# Questions at an antibody interface: a DUF3224 domain protein from Archangium

The binder, an antibody Fv, covers a face made mostly of strands, with loop residues along its border. The face mixes aromatic side chains, small residues and a few charges. The target is a DUF3224 domain-containing protein from Archangium.

Target sequence: METTREVKAVFSISGWDEQPYAETDGVKLAKARYTKSYRGDLEGASVTESLMVYCTEGSATFVELERFEGRVLGRSGSFVIHSEGEYRAGFADSRGHIVPGTGTGELRTLTGETPYRAGHAPEHPVVFRLAFT

Starting design, heavy chain (HC) and light chain (LC): VH: EVQLVQSGAEVKKPGESLKISCKGSGYISIFDFDGWVRQMPGKGLEWMGVIYIYDSDIRYSPSFQGQVTISADKSISTAYLQWSSLKASDTAMYYCARGGPGGSDDNVFHAMKVWGKGTTVTVSS VL: QSVLTQPPSASGTPGQRVTISCSGSSSNIGRFDVYWYQQLPGTAPKLFIYRNNNRPSGVPDRFSGSKSGTSASLAISGLRSEDEADYYCAAWDSSLDGWVFGTGTKVTVL

Folding the sequences together gives this model.
């Protein structure tokens, strides 16, 4: 029986590479690749591929795949997060989950939800709801 | 490359209003922001606040909350710093500075990398 | 208002190594990366070090940064007359939810 735990960490973005590829009537499409560094209950780094649309009212929406490598609660491995969200009023609100079947090493059975809100600070706290099944 | 152009020097009397500007050029991403920094004569740098110019989200240093107004006009890529009633203690140099990915290939995401030349504000009776 | 503490001055002769300390707390340097700015007389600050020890394009490799605990250091090796300037450290502060700057260090080339 798996038990869902709150997994607490902090991430910072260490790079950002964005390529706009279309724009029509003020609606802009872009893709971005960026890295995160995690510390806390997650210890490691990730690379994210993001598809973004910039909306005419000054907001954006995104869908992302993030590959993490490192440790979760002391267990080593990797996994992929699928997420989506929106940026509005200085905050990114992300809703995500660990993609089943992407865990490696000691993280093979890792599952759960990976929500976060990122603002102005260089460091972004997260509380993920994860389980080993 | 991003370039920030600030409005010219101002000489004012206590109680007068003032609005100074910072005009940017180049690409503006959702994460790009303009920050305002005060430097009083002979003193160091003080962070005043920031605006994310794309969506006009504004955050103030607690020391400056309610003391100034930060705003922007995205259509002309211009940020503003405004006083409703100047005090002699507002005499200072005011810099705008831009951060975010749009201003640098070095991936300096959160730092204020690009700075304007500053606007001198003198308030005396 | 939080500040990061720096010595008010430092000096050296051409070719010498000069170091500048920056002392903070657990709410700033102890948690967040350190940035350094150079301000030449009568000019705007310019970013010289980001994320503790990285140099932007165009900054000479004689400038280096380091961080340990709640303190940081900027080093200038091979000091030159053009390095005569004020230097400020900066970091985010969690208690202020914003940036703080150091008190500034005037570097003089003798």
């Amino acid at each position: 029986m798996e038990t869902t735990r709150e997994v607490k960490a902090v991430f910072s973005i260490s790079g950002w590479d964005e390529q706009p590829y279309a724009e029509t009537d003020g609606v802009k499409l872009a893709k971005a690749r960026y890295t995160k560094s995690y510390r806390g209950d997650l210890e490691g780094a990730s690379v994210t591929e993001s598809l973004m649309v910039y909306c005419t009212e000054g907001s954006a929406t995104f869908v992302e795949l993030e590959r993490f490598e490192g440790r979760v609660l002391g267990r080593s491995g990797s996994f992929v997060i699928h997420s989506e969200g929106e940026y509005r009023a200085g905050f990114a609100d992300s809703r995500g989950h660990i993609v089943p079947g992407t865990g490696t090493g000691e993280l093979r059975t890792l599952t759960g939800e990976t929500p976060y809100r990122a603002g102005h600070a260089p460091e972004h706290p997260v509380v993920f709801r994860l389980a080993f099944t | 490359e991003v370039q920030l152009v600030q409005s010219g020097a101002e000489v004012k009397k206590p109680g007068e209003s003032l609005k100074i500007s910072c005009k940017g050029s180049g690409y503006i991403s959702i994460f790009d922001f303009d920050g305002w920094v005060r430097q009083m004569p002979g003193k160091g740098l003080e962070w005043m606040g920031v605006i994310y110019i794309y969506d006009s989200d504004i955050r103030y240093s607690p020391s400056f909350q309610g003391q100034v107004t930060i705003s922007a006009d995205k259509s002309i890529s211009t940020a503003y710093l405004q006083w409703s009633s100047l005090k002699a203690s507002d005499t200072a140099m005011y810099y705008c500075a831009r951060g975010g990915p749009g201003g640098s290939d070095d991936n300096v995401f959160h730092a204020m990398k690009v700075w304007g030349k500053g606007t001198t504000v003198t308030v005396s009776s | 208002q939080s500040v990061l503490t720096q010595p008010p001055s430092a000096s050296g002769t051409p070719g010498q190594r000069v170091t500048i300390s920056c002392s903070g707390s657990s709410s700033n340097i102890g948690r967040f990366d350190v940035y350094w700015y150079q301000q030449l007389p009568g000019t705007a600050p310019k970013l010289f070090i980001y994320r503790n020890n990285n140099r932007p394009s165009g900054v000479p490799d004689r400038f280096s940064g380091s961080k340990s605990g709640t303190s940081a250091s900027l080093a200038i090796s091979g000091l030159r007359s053009e390095d005569e300037a004020d230097y400020y450290c900066a970091a985010w502060d969690s208690s202020l939810d914003g940036w703080v700057f150091g008190t500034g260090t005037k570097v003089t080339v003798l």

Numbering runs sequentially along each chain. Every structure and every effect on binding described here was predicted by computer; none was measured.

At the start, the HC meets the strands and the LC sits by the loop at A121, P122 and E123. HC F31, P101 and F109 gather around target W16. HC I30 and Y54 lie near target Y54 and Y87, while HC D55, D57 and R59 reach the loop at A89, G90 and H120. LC R31 pairs with target E123. This design is the first template.

## 1. Y to K at HC position 27

Problem: HC Y27, in CDR-H1, hydrogen-bonds to target E18 and K28 and rests against P20 and K28. What happens if a flexible, positively charged side chain replaces this aromatic ring?

Solution: The change is expected neither to help nor to hurt, and the template stays. K27 keeps one hydrogen bond, to the backbone of E18, and loses its contacts with P20 and K28. A positive charge is probably welcome near E18 but less so near K28, which could leave little net effect.

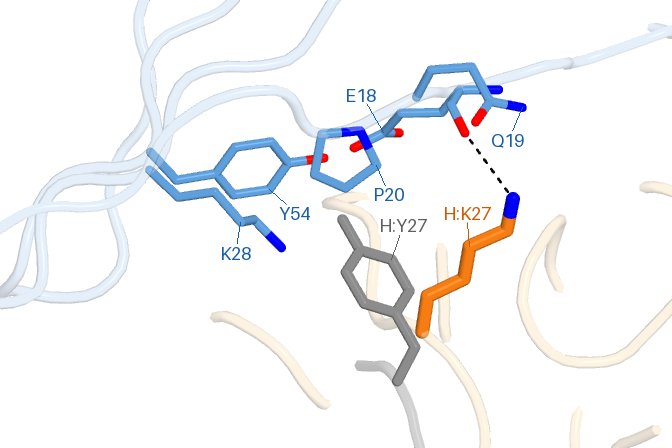
HC Y27 to K, with the old side chain gray, the new one orange and target residues E18, Q19, P20, K28 and Y54 blue. Throughout, dashed lines are the polar contacts of just the one model drawn; the description keeps to bonds found in a majority of the models.

## 2. Y to R at HC position 27

Problem: The same tyrosine, with its contacts to target E18, P20 and K28, now gives way to arginine, which is also positive but larger than lysine. Does the position respond differently?

Solution: Predicted affinity is about the same, so the template is kept. R27 touches only P20, without the hydrogen bonds to E18 and K28. The lost contacts seem to matter little to the prediction.

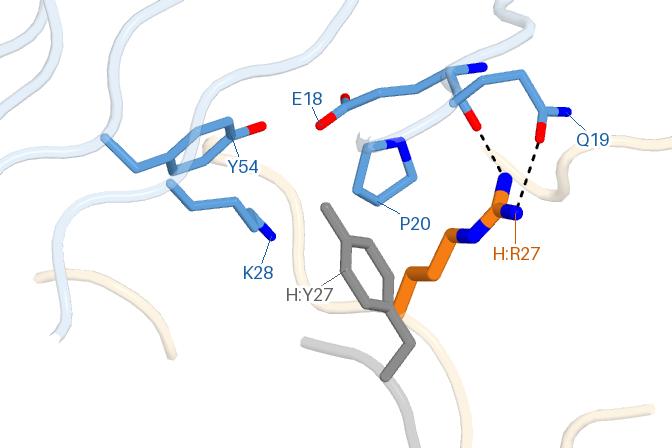
HC Y27 to R, shown with target residues E18, Q19, P20, K28 and Y54.

## 3. Y to H at HC position 27, with R to T at LC position 31

Problem: This design makes two changes. HC Y27 touches target E18, P20 and K28; LC R31, in CDR-L1, forms a salt bridge with target E123. Can histidine stand in for the tyrosine while a short, neutral threonine replaces the arginine?

Solution: By the score the design is on a par with the template, which remains in place. H27 keeps the hydrogen bonds to E18 and K28 and also lies against P20 and target Y54. T31 has only slight contact with R39 and E123, as expected of a shorter side chain without charge. Because the changes came together, a small gain at one site could be hiding a small loss at the other.

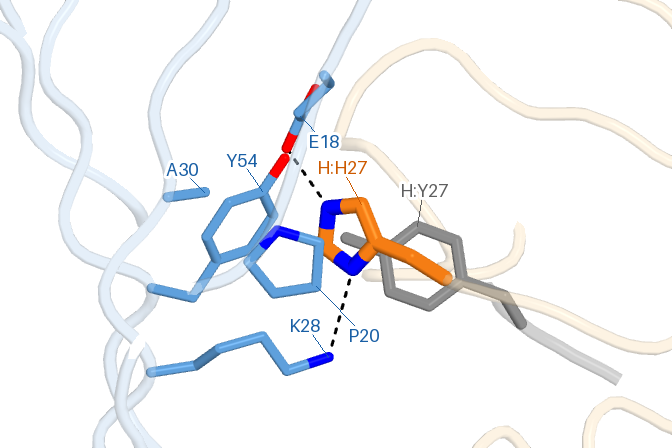
HC Y27 to H, shown with target residues E18, P20, K28, A30 and Y54.

## 4. F to L at LC position 32

Problem: LC F32, in CDR-L1, rests against target P122 and E123. Is the aromatic ring needed, or will a smaller greasy side chain do?

Solution: The design is expected to bind about as well as the template, which does not change. L32 makes only glancing contact with R39 and E123, and the contact with P122 is gone. The phenylalanine's contacts may therefore add little to the predicted binding.

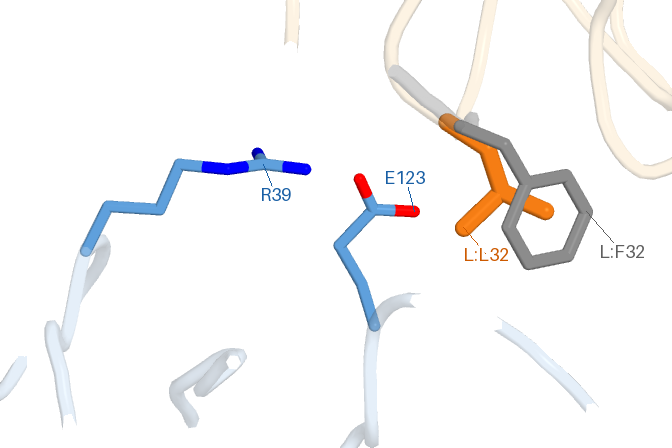
LC F32 to L, with the old binder laid onto the new pose and target residues R39 and E123 drawn.

## 5. F to W at LC position 32

Problem: The same phenylalanine, beside target P122 and E123, is now exchanged for the larger tryptophan. Does more aromatic surface help here?

Solution: The design is expected to be a far weaker binder, and the template stays. Yet W32 still meets P122 and E123 and adds A121, so the contacts do not explain the drop. The extra bulk may fit poorly, but that is only a guess.

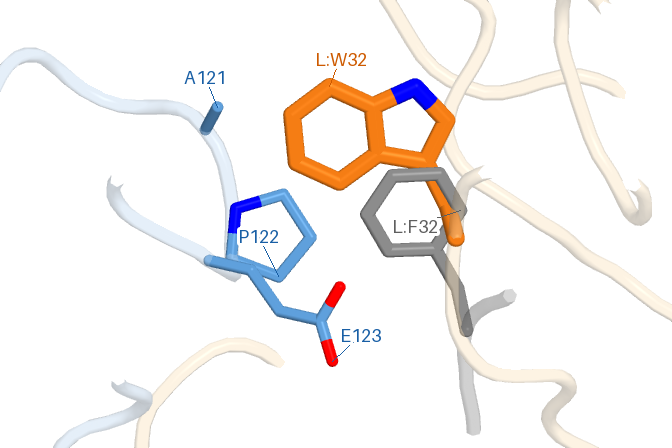
LC F32 to W, shown with target residues A121, P122 and E123.

## 6. Y to F at HC position 54

Problem: HC Y54, in CDR-H2, lies over target Y54, G58 and S59, and its side chain hydrogen-bonds to the backbone of C55. Phenylalanine keeps the ring but drops the hydroxyl. Is that a fair exchange?

Solution: The change is expected to help: the design is superior by the score and becomes the new template. F54 keeps its place over Y54, G58 and S59 and gains contact with Y87, while the hydrogen bond to C55 disappears. A likely reason is that a purely nonpolar ring suits the space between the two target tyrosines.

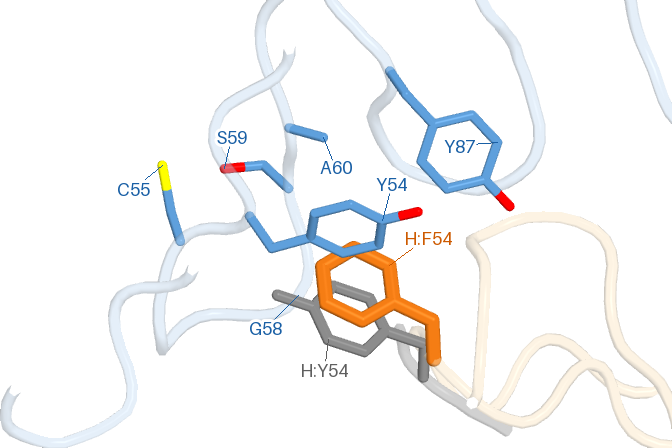
HC Y54 to F, shown with target residues Y54, C55, G58, S59, A60 and Y87.

## 7. D to K at HC position 106, with N to D at HC position 107

Problem: Both residues are in CDR-H3. HC D106 has no steady contact with the target, and N107 only brushes S14 and G15. What follows when the first becomes positive and the second negative?

Solution: Predicted affinity is higher, and this design is the next template. K106 now reaches target D17, where opposite charges should attract; D107 touches S14 and G15 as lightly as N107 did. The new contact points toward K106, but the two changes were not tested apart, so the credit remains shared.

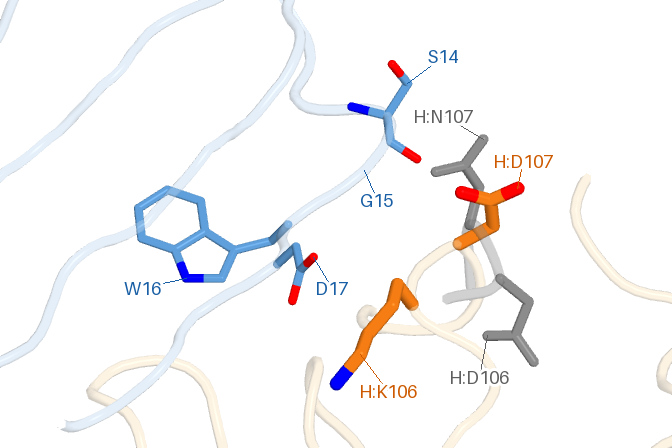
HC D106 to K and N107 to D, shown with target residues S14, G15, W16 and D17.

## 8. D to E at HC position 57

Problem: In the current template, HC D57, in CDR-H2, has only light contact with target A89, G90 and H120. Glutamate keeps the negative charge and is slightly longer. Is reach what this position lacks?

Solution: The design scores level with the template, which is retained. E57 sits more firmly against A89 and G90, but neighboring HC D55 loses its contact with G58. The gain and the loss may cancel out.

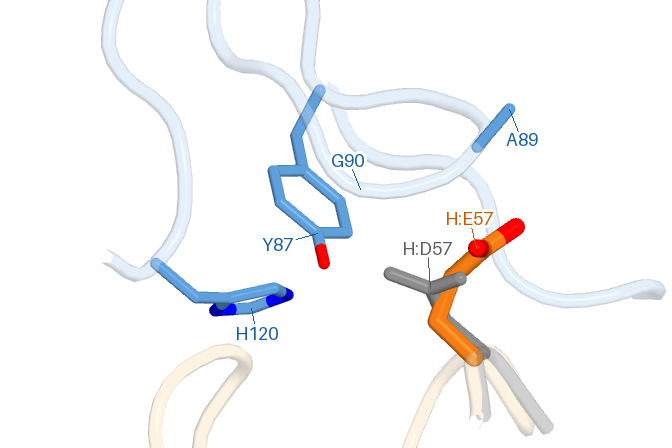
HC D57 to E, shown with target residues Y87, A89, G90 and H120.

## 9. F to L at HC position 54

Problem: HC F54 of the template covers target Y54, G58, S59 and Y87. Leucine is also nonpolar, but smaller and without a ring. Is greasiness enough?

Solution: The change is expected to hurt, so the phenylalanine stays. L54 still meets Y54 and G58 but loses S59 and Y87. Nearby, the backbone hydrogen bond from HC I30 to target Y54 is lost, as is the contact between HC D55 and G58, while HC D57 gains one with G90. The smaller side chain probably covers too little of this patch.

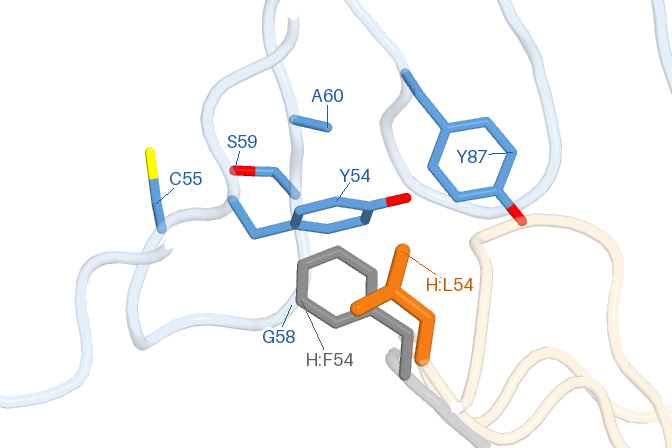
HC F54 to L, shown with target residues Y54, C55, G58, S59, A60 and Y87.

## 10. D to Y at HC position 57

Problem: HC D57 is back under question, with its light contacts to target A89, G90 and H120. This time a large aromatic side chain replaces the small acid. Does the loop accept it?

Solution: The design is expected to be a stronger binder and takes over as the template. Y57 lies against A89, G90 and H120 and also reaches F91. The broader, uncharged ring probably covers this surface better than a short acid can.

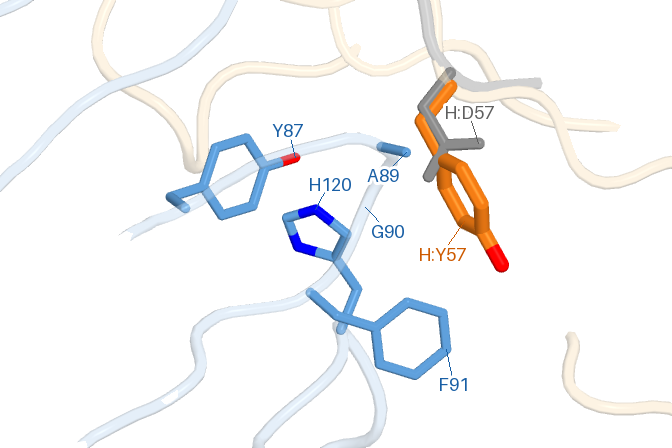
HC D57 to Y, shown with target residues Y87, A89, G90, F91 and H120.

## 11. F to K at HC position 31

Problem: HC F31, in CDR-H1, rests against target W16. Can lysine, long but charged, take over that contact?

Solution: The design is inferior by the score, and the template is unchanged. K31 still touches W16, but HC F54 loses Y87 and LC R31 loses part of its contact with E123. A charged chain is probably a poorer partner for tryptophan than an aromatic ring.

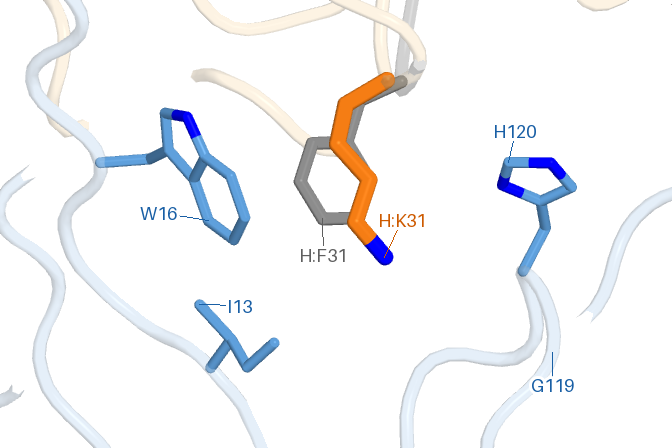
HC F31 to K, shown with target residues I13, W16, G119 and H120.

## 12. F to K at HC position 31, with G to K at HC position 103

Problem: The lysine at HC position 31, again replacing the phenylalanine beside target W16, is joined by a second one in CDR-H3. HC G103 has no steady contact with the target. Does the pair behave differently?

Solution: Predicted affinity is lower than the template's, which stays. K31 touches W16, and K103 finds no steady partner. Elsewhere, HC Y57 loses A89, HC K106 loses its salt bridge with D17, and LC R31 loses contact with E123. The result matches that of K31 without K103, though this design alone cannot divide the blame.

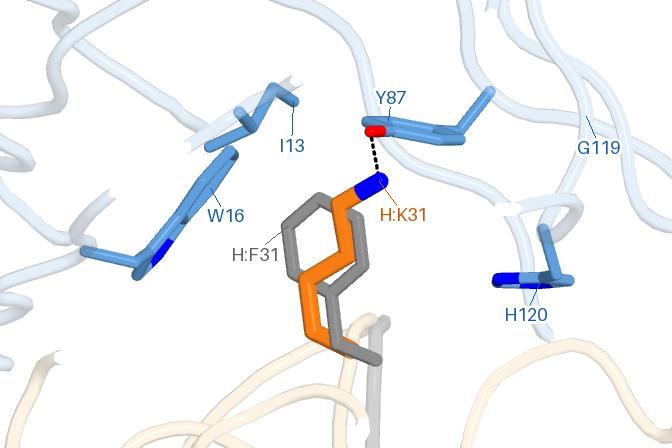
HC F31 to K in the paired design, shown with target residues I13, W16, Y87, G119 and H120.

## 13. F to V at HC position 31, with F to D at HC position 109

Problem: Two phenylalanines change at once. HC F31 meets target W16, and HC F109, in CDR-H3, meets I13 and W16. Can a small nonpolar residue and an acid replace them?

Solution: The design is expected to bind far more weakly, and the template holds. V31 still touches W16. D109 leaves I13 and W16 for S14 and a hydrogen bond to the backbone of G15. Losing aromatic cover around W16 is a plausible cause, but the share due to each change is unknown.

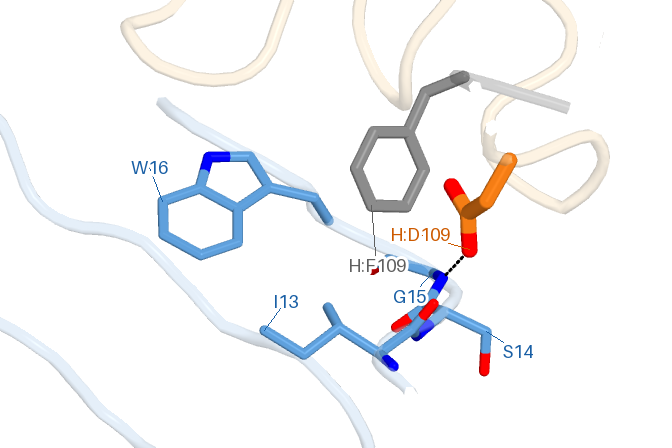
HC F109 to D, shown with target residues I13, S14, G15 and W16.

## 14. G to K at HC position 103

Problem: HC G103, which has no steady contact with the target, becomes lysine on its own. Does a positive charge here matter by itself?

Solution: It makes no real difference by the score, and the template stands. K103 has no steady contact either, which fits the flat result.

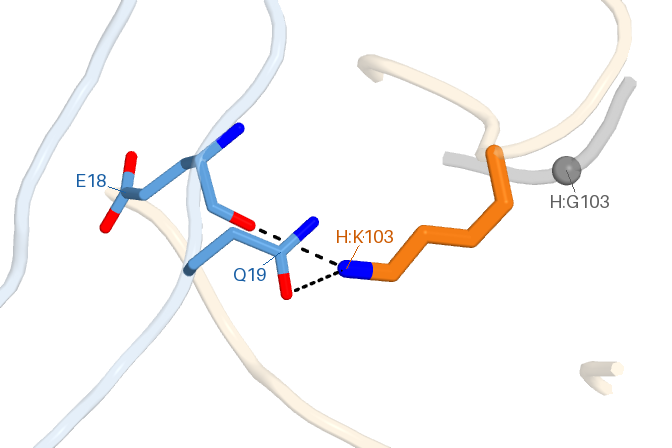
HC G103 to K, shown with target residues E18 and Q19.

## The final design and what the target wants

The best design is the template set by D to Y at HC position 57. It also carries Y to F at 54, D to K at 106 and N to D at 107, and is predicted to be far superior to the start.

Final design: VH: EVQLVQSGAEVKKPGESLKISCKGSGYISIFDFDGWVRQMPGKGLEWMGVIYIFDSYIRYSPSFQGQVTISADKSISTAYLQWSSLKASDTAMYYCARGGPGGSDKDVFHAMKVWGKGTTVTVSS VL: QSVLTQPPSASGTPGQRVTISCSGSSSNIGRFDVYWYQQLPGTAPKLFIYRNNNRPSGVPDRFSGSKSGTSASLAISGLRSEDEADYYCAAWDSSLDGWVFGTGTKVTVL

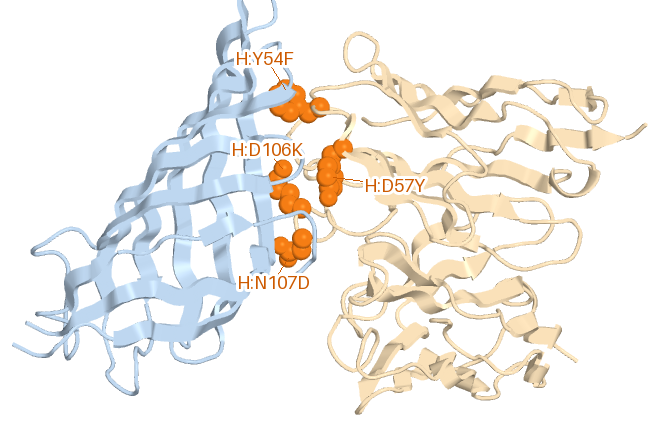
The whole final complex, with the target pale blue, the binder pale orange and the side chains that differ from the start as orange spheres.

The predictions favor aromatic side chains at the center. HC position 54 wants a nonpolar ring over target Y54, G58, S59 and Y87: phenylalanine is preferred to both tyrosine and leucine. HC position 57 favors a broad tyrosine against A89, G90, F91 and H120, while the two acids tried there score alike. Around W16, it seems best to keep phenylalanine at HC 31 and to avoid lysine there; the case for F109 is less certain, since it changed only alongside F31.

Near D17, a positive residue at HC 106 looks favorable, though its benefit was never separated from that of D107. HC positions 27 and 103 appear tolerant. At LC position 32, phenylalanine or leucine is acceptable, but tryptophan is best avoided. The salt bridge from LC R31 to E123 may be dispensable, a point tested only together with a change at HC 27.